Designing an antibody against an XRE family transcriptional regulator

The binder covers a mostly helical surface on an XRE family transcriptional regulator from Bacilli. This surface offers a positively charged patch, a stretch rich in serine and threonine, and a hydrophobic patch of leucines. The binder is an antibody Fv, with VH and VL each numbered sequentially along the chain. All structures and binding effects here are computed, not measured.

Target sequence: MQYKLFALRKEQNMSQSEVASLLGITTKTYGLKERGESPFDSDEMFKLSRLFNRPMDEIFLPRSHRIGDKF

Starting design: VH: QVQLVQSGAEVKKPGSSVKVSCKASGGSFSRYIISWVRQAPGQGLEWMGGIVPLFGTANYAQKFQGRVTITADESTSTAYMELSSLRSEDTAVYYCARPLNPAIPGYFWGQGTLVTVSS VL: DIVMTQSPDSLAVSLGERATINCKSSQSLLDEDEGRDSLAWYQQKPGQPPKLLIYWTSSKLSGVPDRFSGSGSGTDFTLTISSLQAEDVAVYYCQQYYDPPLTFGQGTKVEIK

In the starting model, the second VH binding loop, CDR-H2, lies against target Leu22, Lys47 and Arg50. On the VL side, CDR-L1 reaches target Arg9, Lys10 and Ser15 through Ser17, while CDR-L3 meets Thr26 and Thr27. Each candidate is made from the running best and compared with it.

1. What happens when VH P102E and VL S38V are made together? Prediction: predicted affinity rises, and both changes enter the running best. The VH glutamate, like the proline before it, only grazes target Gln12, Asn13, Met14 and Glu18. VL Val38 has no hydroxyl, so the serine's hydrogen bond to target Ser17 disappears. These contacts do not explain the gain, and neither change can be credited alone.

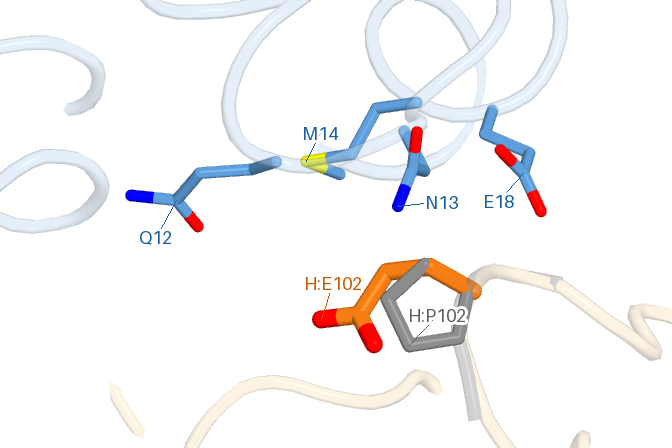
VH P102E beside target Gln12, Asn13, Met14 and Glu18, with the old side chain in gray, the new one in orange and target residues in blue. In every panel, a dashed line is a polar contact in that particular model; a bond that most other predictions lack is treated as absent in the text.

2. How does the design respond to VL V38T with VL Y98V? Prediction: predicted affinity falls, so neither is kept. VL Thr38 brings back a hydroxyl but still only brushes target Ser17. VL Val98 retains the backbone hydrogen bond and packing with target Thr27. A small branched side chain may replace the broad tyrosine ring poorly, though the pairing leaves the cause uncertain.

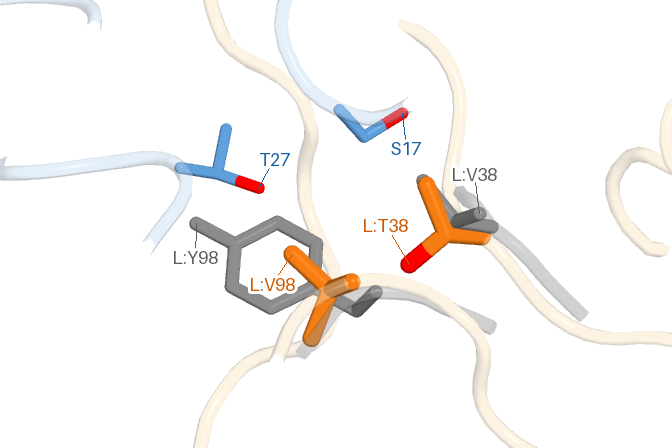
VL Y98V and V38T with target Ser17 and Thr27.

3. What comes of VL L29I and VL Y97L? Prediction: modelled affinity rises, and this candidate becomes the running best. Neither original residue has a steady contact with the target. Afterwards VL Ile29 still has none, and VL Leu97 just reaches target Ser17. The benefit may lie in how the antibody's own loops settle, since direct contacts say little here.

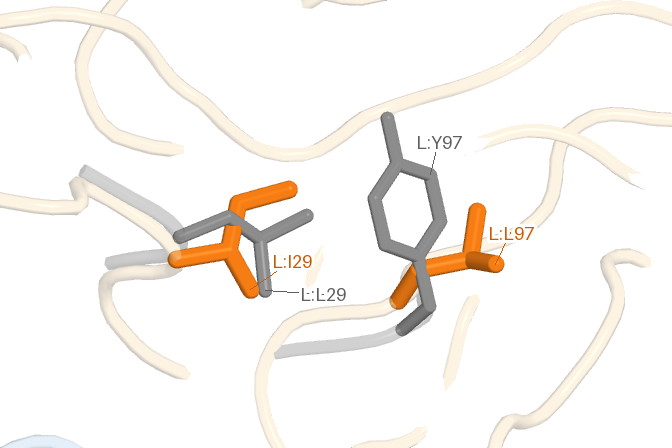
VL Y97L and L29I, with no target residue near enough to be drawn.

4. Where do VH V52W, VH L54W and VL Y98T take the design? Prediction: predicted affinity falls sharply, and the running best stands. Beforehand, VH Val52 rests on target Leu22, VH Leu54 lies against Arg50 and Leu51 with a backbone hydrogen bond to Arg50, and VL Tyr98 holds Thr27. The candidate cannot be placed reliably on the target. Two tryptophans may crowd the leucine patch, but losing the tyrosine could also matter.

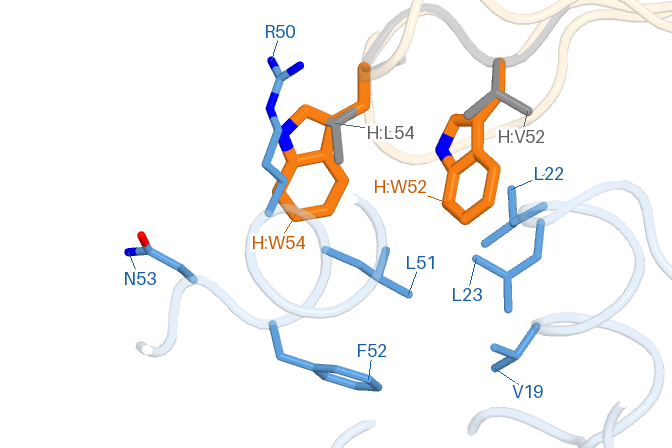
VH V52W and L54W laid onto the earlier design's pose, among target residues including Leu22, Arg50 and Leu51.

5. What do the neighbouring changes VL D99R and VL P100V do? Prediction: there is a large fall in predicted affinity, and both are dropped. VL Asp99 had packed against target Thr26 and hydrogen-bonded to both the backbone and side chain of Thr27, while VL Pro100 met Ser21. No dependable binding arrangement emerges for the candidate. A long, positive arginine plausibly fits badly where a short side chain accepts hydrogen bonds, although its effect is not isolated.

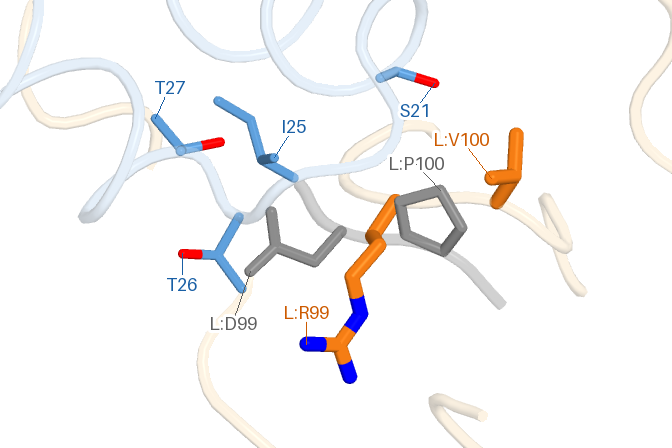
VL D99R and P100V near target Ser21, Ile25, Thr26 and Thr27.

6. How does VL L102F fare on its own? Prediction: predicted affinity rises, and the change is carried forward. The leucine made no lasting target contact, whereas the phenylalanine lightly touches target Ser21. The gain belongs to this single change, probably because the larger ring fills space at the interface or supports the neighbouring loops.

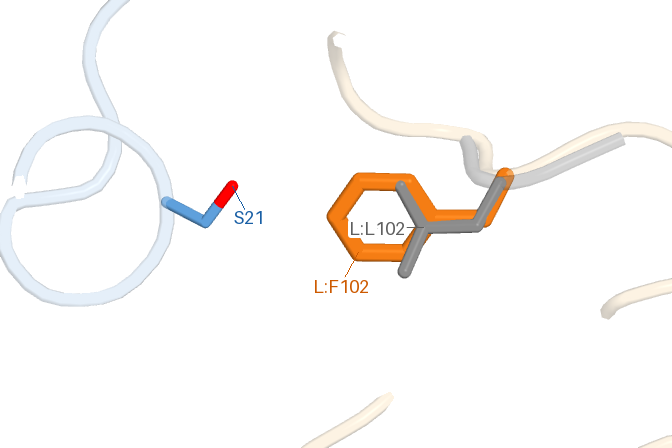
VL L102F next to target Ser21.

7. What follows from VH E102P, VL D99N and VL P100L together? Prediction: computed affinity rises, and all three join the running best. VH position 102 returns to proline, giving up the packing that the glutamate had by now developed with target Met14. VL Asn99, similar to aspartate in shape but uncharged, preserves the contacts with target Thr26 and Thr27. VL Leu100 presses against target Ser21, which the proline was only skimming, and VL Phe102 now packs there too, while VL Asp31 loses a hydrogen bond to the target Gln16 backbone. Closer packing around Ser21 is a reasonable explanation, though the credit cannot be divided.

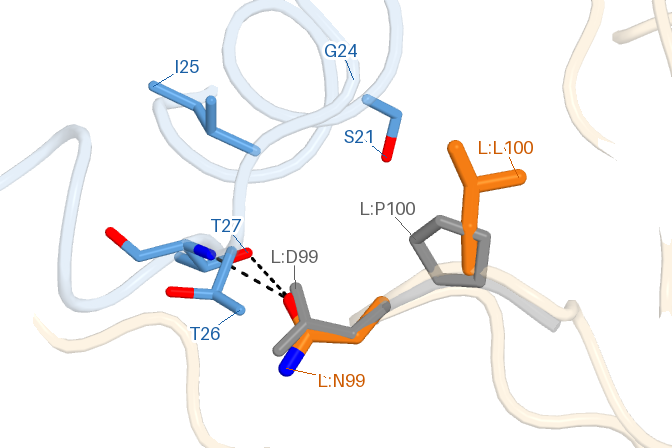
VL D99N and P100L with target Ser21 and Gly24 through Thr27.

8. What is the effect of VL Y98E alone? Prediction: predicted affinity falls steeply, so the tyrosine stays. Glutamate keeps the backbone hydrogen bond and packing with target Thr27, and VL Asp31 even regains its bond to the target Gln16 backbone. The contacts therefore do not account for the loss. The aromatic ring may provide a broad surface or loop support that a flexible, charged side chain cannot.

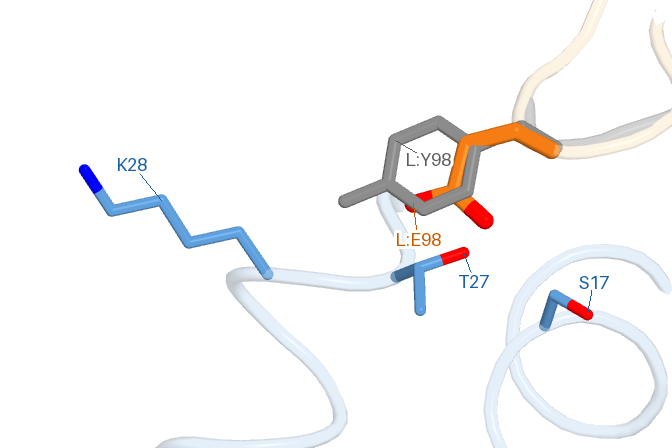
VL Y98E beside target Ser17, Thr27 and Lys28.

9. How does a candidate with VH L54Q and VL D31H compare? Prediction: expected affinity falls a long way, and it is set aside. In the running best, VH Leu54 sits against target Arg50 and Leu51, and VL Asp31 hydrogen-bonds to the backbone and side chain of target Ser17. The candidate's placement is too uncertain to show new contacts. Making the first position polar and putting a ring at the second could disturb two separate parts of the interface.

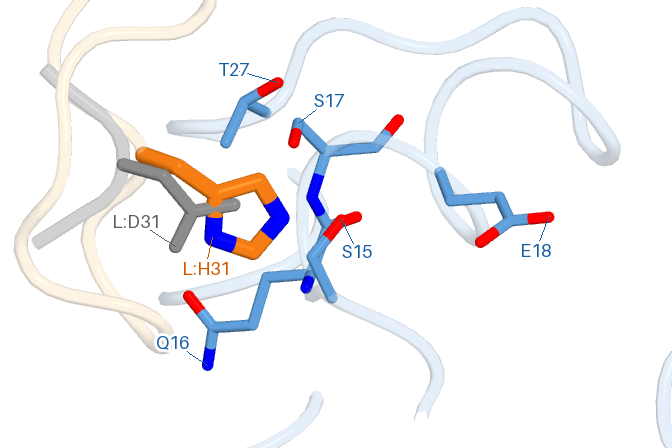
VL D31H superimposed on the earlier design's pose, with target Ser15 through Glu18 and Thr27.

10. What if VH V52L, VL D31E and VL D33E each add one carbon to a side chain? Prediction: predicted affinity falls heavily, and none is adopted. VH Leu52 still meets target Leu22, and VL Glu33 keeps the salt bridges to Arg9 and Lys10. VL Glu31 trades the bond to the target Ser17 side chain for wider contact along Ser15 through Ser17. VH Arg31 gains a bond to the target Leu51 backbone and VH Ile33 reaches Leu22, but VH Phe55 loses Leu22 and VL Glu34 loses target Ser15. The rearranged packing around Leu22 may be the costly part.

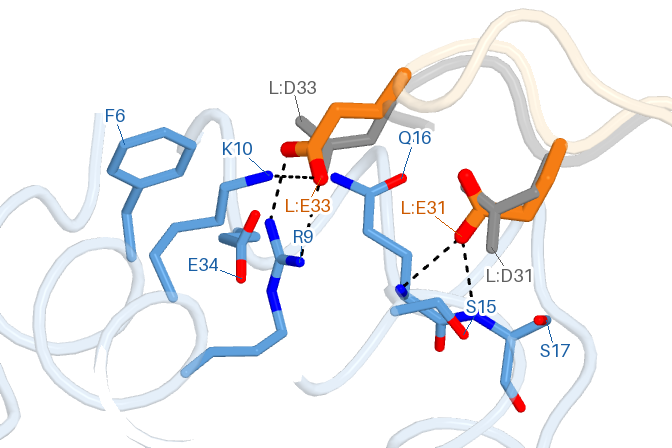
VL D33E and D31E among target residues including Arg9, Lys10, Gln16, Ser17 and Glu34.

11. What does VH I33L do by itself? Prediction: predicted affinity holds about level, leaving the running best as it is. Isoleucine rests against target Ser21, whereas leucine makes only glancing contact with Leu22. This particular contact with Ser21 seems to contribute little, or to be easily offset.

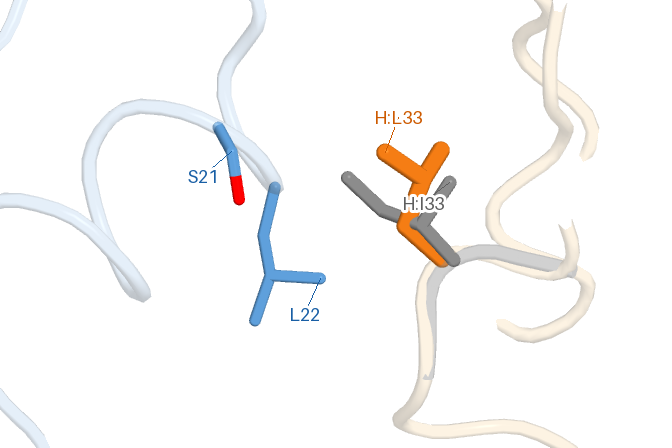
VH I33L with target Ser21 and Leu22.

12. How do VH F55N, VL L97V and VL N99Y work out? Prediction: modelled affinity falls greatly, and the changes are discarded. VH Phe55 had covered target Leu22 and Lys47, VL Leu97 had grazed Ser17, and VL Asn99 had hydrogen-bonded to Thr27. The model finds no trustworthy position for the candidate. Asparagine at VH 55 offers far less hydrophobic surface, and tyrosine at VL 99 may be too large for the old bonds, so either could contribute.

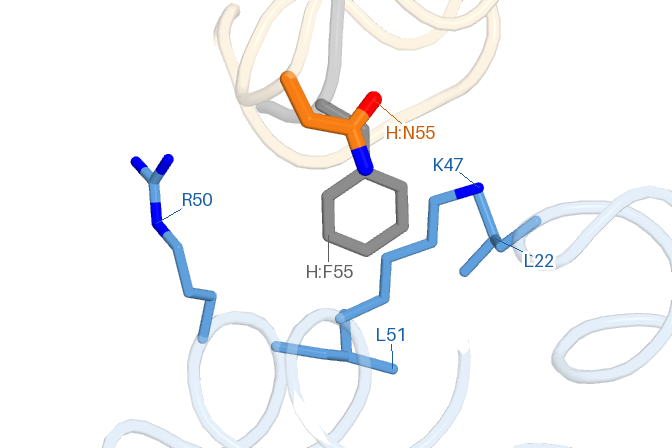
VH F55N laid onto the earlier design's pose, near target Leu22, Lys47, Arg50 and Leu51.

13. What results from VH I33P with VH L54R? Prediction: predicted affinity falls far below that of the running best, which is retained. The original side chains meet target Ser21 and the Arg50 and Leu51 pair, respectively, but the new complex is too uncertain to interpret. Proline could distort the backbone, and arginine would bring a positive charge close to target Arg50. Both explanations are inferences from the earlier structure.

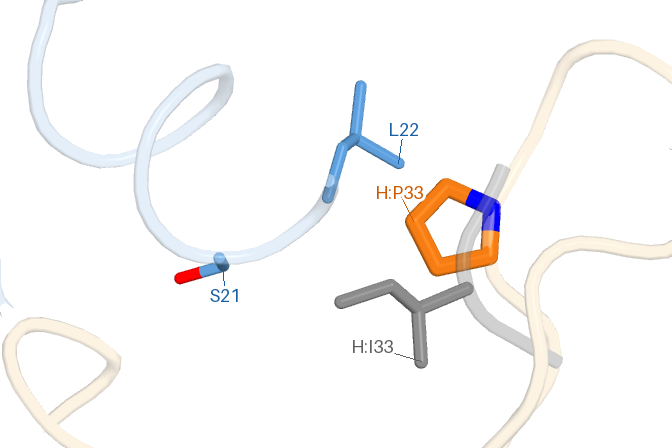
VH I33P overlaid on the earlier design's pose, with target Ser21 and Leu22.

14. What happens when VL D31E is the only change? Prediction: predicted affinity is essentially unchanged, and aspartate remains. Glutamate gives up the bond to the target Ser17 side chain but lies along Ser15 through Ser17 and bonds to the backbones of Gln16 and Ser17. VL Glu34 again loses contact with target Ser15. The exchanges appear to balance, so this change alone does not explain candidate 10.

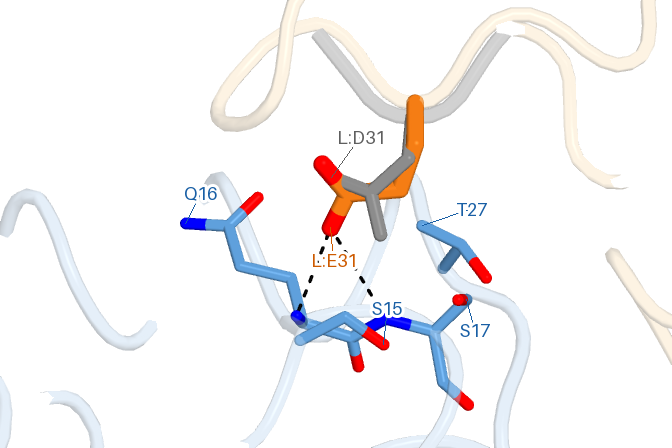
VL D31E beside target Ser15, Gln16, Ser17 and Thr27.

15. What about VL D31Q together with VL W56T? Prediction: computed affinity falls, and neither is carried forward. VL Gln31 leans on target Gln16 but makes none of the aspartate's hydrogen bonds to Ser17. The small VL Thr56 has no steady target contact, whereas tryptophan covered Ser15. Either loss could loosen the modelled hold on this stretch.

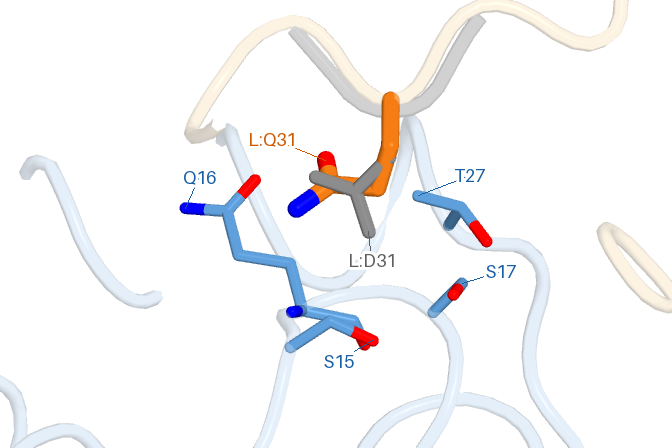
VL D31Q with target Ser15, Gln16, Ser17 and Thr27.

16. How does the pair VH I33V and VL D33E perform? Prediction: expected affinity stays about the same, so the running best is unaltered. VH Val33 keeps the contact with target Ser21. VL Glu33 preserves the salt bridges to target Arg9 and Lys10 and the packing with Gln16, and no longer sits close to the like charge of target Glu34. Meanwhile, VL Glu34 loses target Ser15. Either acid seems acceptable, which points to VH V52L, or the combination of changes, as the trouble in candidate 10.

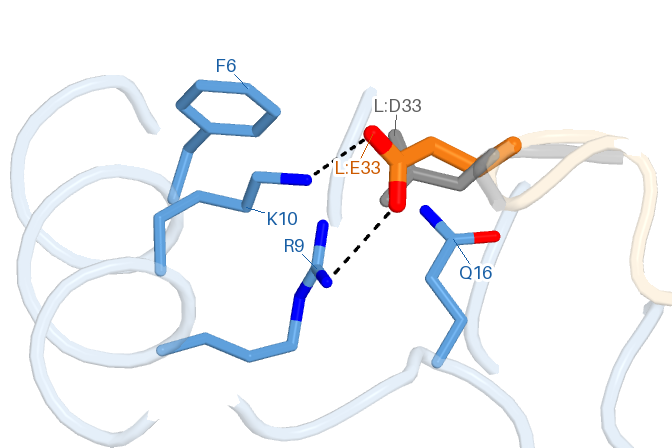
VL D33E near target Phe6, Arg9, Lys10 and Gln16.

17. What do VH I33L, VH I34L and VL F102Y bring? Prediction: predicted affinity hardly moves, and none is kept. VH Leu33 again exchanges target Ser21 for a faint contact with Leu22, and VH position 34 has no steady target contact either way. VL Tyr102 keeps the ring against Ser21 and adds a hydrogen bond. Such a bond may bring little net benefit because both partners must give up bonds to water.

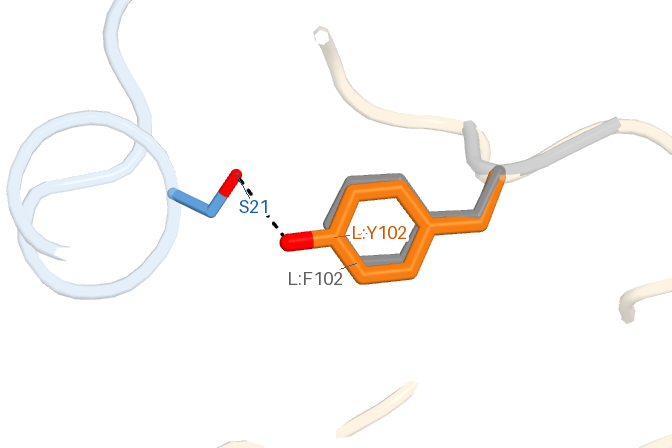
VL F102Y next to target Ser21.

18. What is the outcome of VL L97F with VL N99Y? Prediction: predicted affinity falls sharply, and the running best stands. VL Phe97 only brushes target Ser17 and Ser21, adding little to the leucine's light contact. VL Tyr99 still meets target Thr26 but loses the hydrogen bonds to Thr27. VL Leu100 also loses its packing with Ser21, although VH Ile33 gains Leu22. Disrupted CDR-L3 contacts are a likely cause, and either larger ring could play a part.

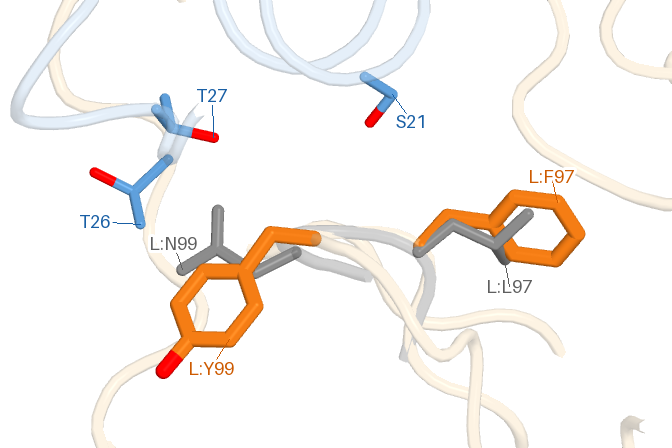
VL N99Y and L97F with target Ser21, Thr26 and Thr27.

The best design overall is candidate 7, with a confidently modelled interface and a predicted affinity far above that of the start. It carries VL L29I, S38V, Y97L, D99N, P100L and L102F. Its VH matches the starting sequence because P102E is reversed.

Final design: VH: QVQLVQSGAEVKKPGSSVKVSCKASGGSFSRYIISWVRQAPGQGLEWMGGIVPLFGTANYAQKFQGRVTITADESTSTAYMELSSLRSEDTAVYYCARPLNPAIPGYFWGQGTLVTVSS VL: DIVMTQSPDSLAVSLGERATINCKSSQSILDEDEGRDVLAWYQQKPGQPPKLLIYWTSSKLSGVPDRFSGSGSGTDFTLTISSLQAEDVAVYYCQQLYNLPFTFGQGTKVEIK

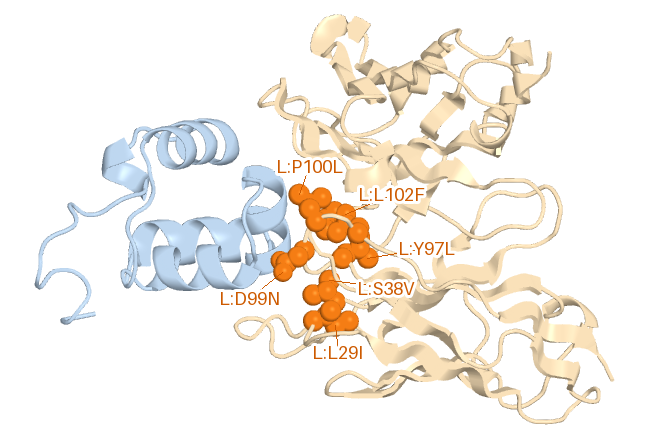
The whole final complex, with the target in pale blue, the binder in pale orange and side chains that differ from the start as orange spheres.

Against this target, the predictions favor hydrophobic side chains of the existing sizes over the patch formed by Leu22, Lys47, Arg50 and Leu51. VH Val52, Leu54 and Phe55 supply them, with VH Arg31 also against target Leu51. The polar side is best served by acids, with VL 31 facing target Ser17 and VL 33 pairing with Arg9 and Lys10. Glutamate is tolerated at either position separately. VL Trp56 and Glu34 cover target Ser15.

In CDR-L3, the predictions favor tyrosine at VL 98 and a short hydrogen-bonding residue, asparagine or aspartate, at VL 99, both against target Thr27. Around target Ser21, they favor leucine at VL 100 and an aromatic ring at VL 102, while VH 33 accepts isoleucine, leucine or valine.

The clearest change to avoid is glutamate at VL 98. Predicted affinity also falls in candidates that shrink VL 98 or VL 56, put arginine or tyrosine at VL 99, remove the acid at VL 31, or make the CDR-H2 contacts bulkier or more polar, though these cautions all rest on changes made in combination.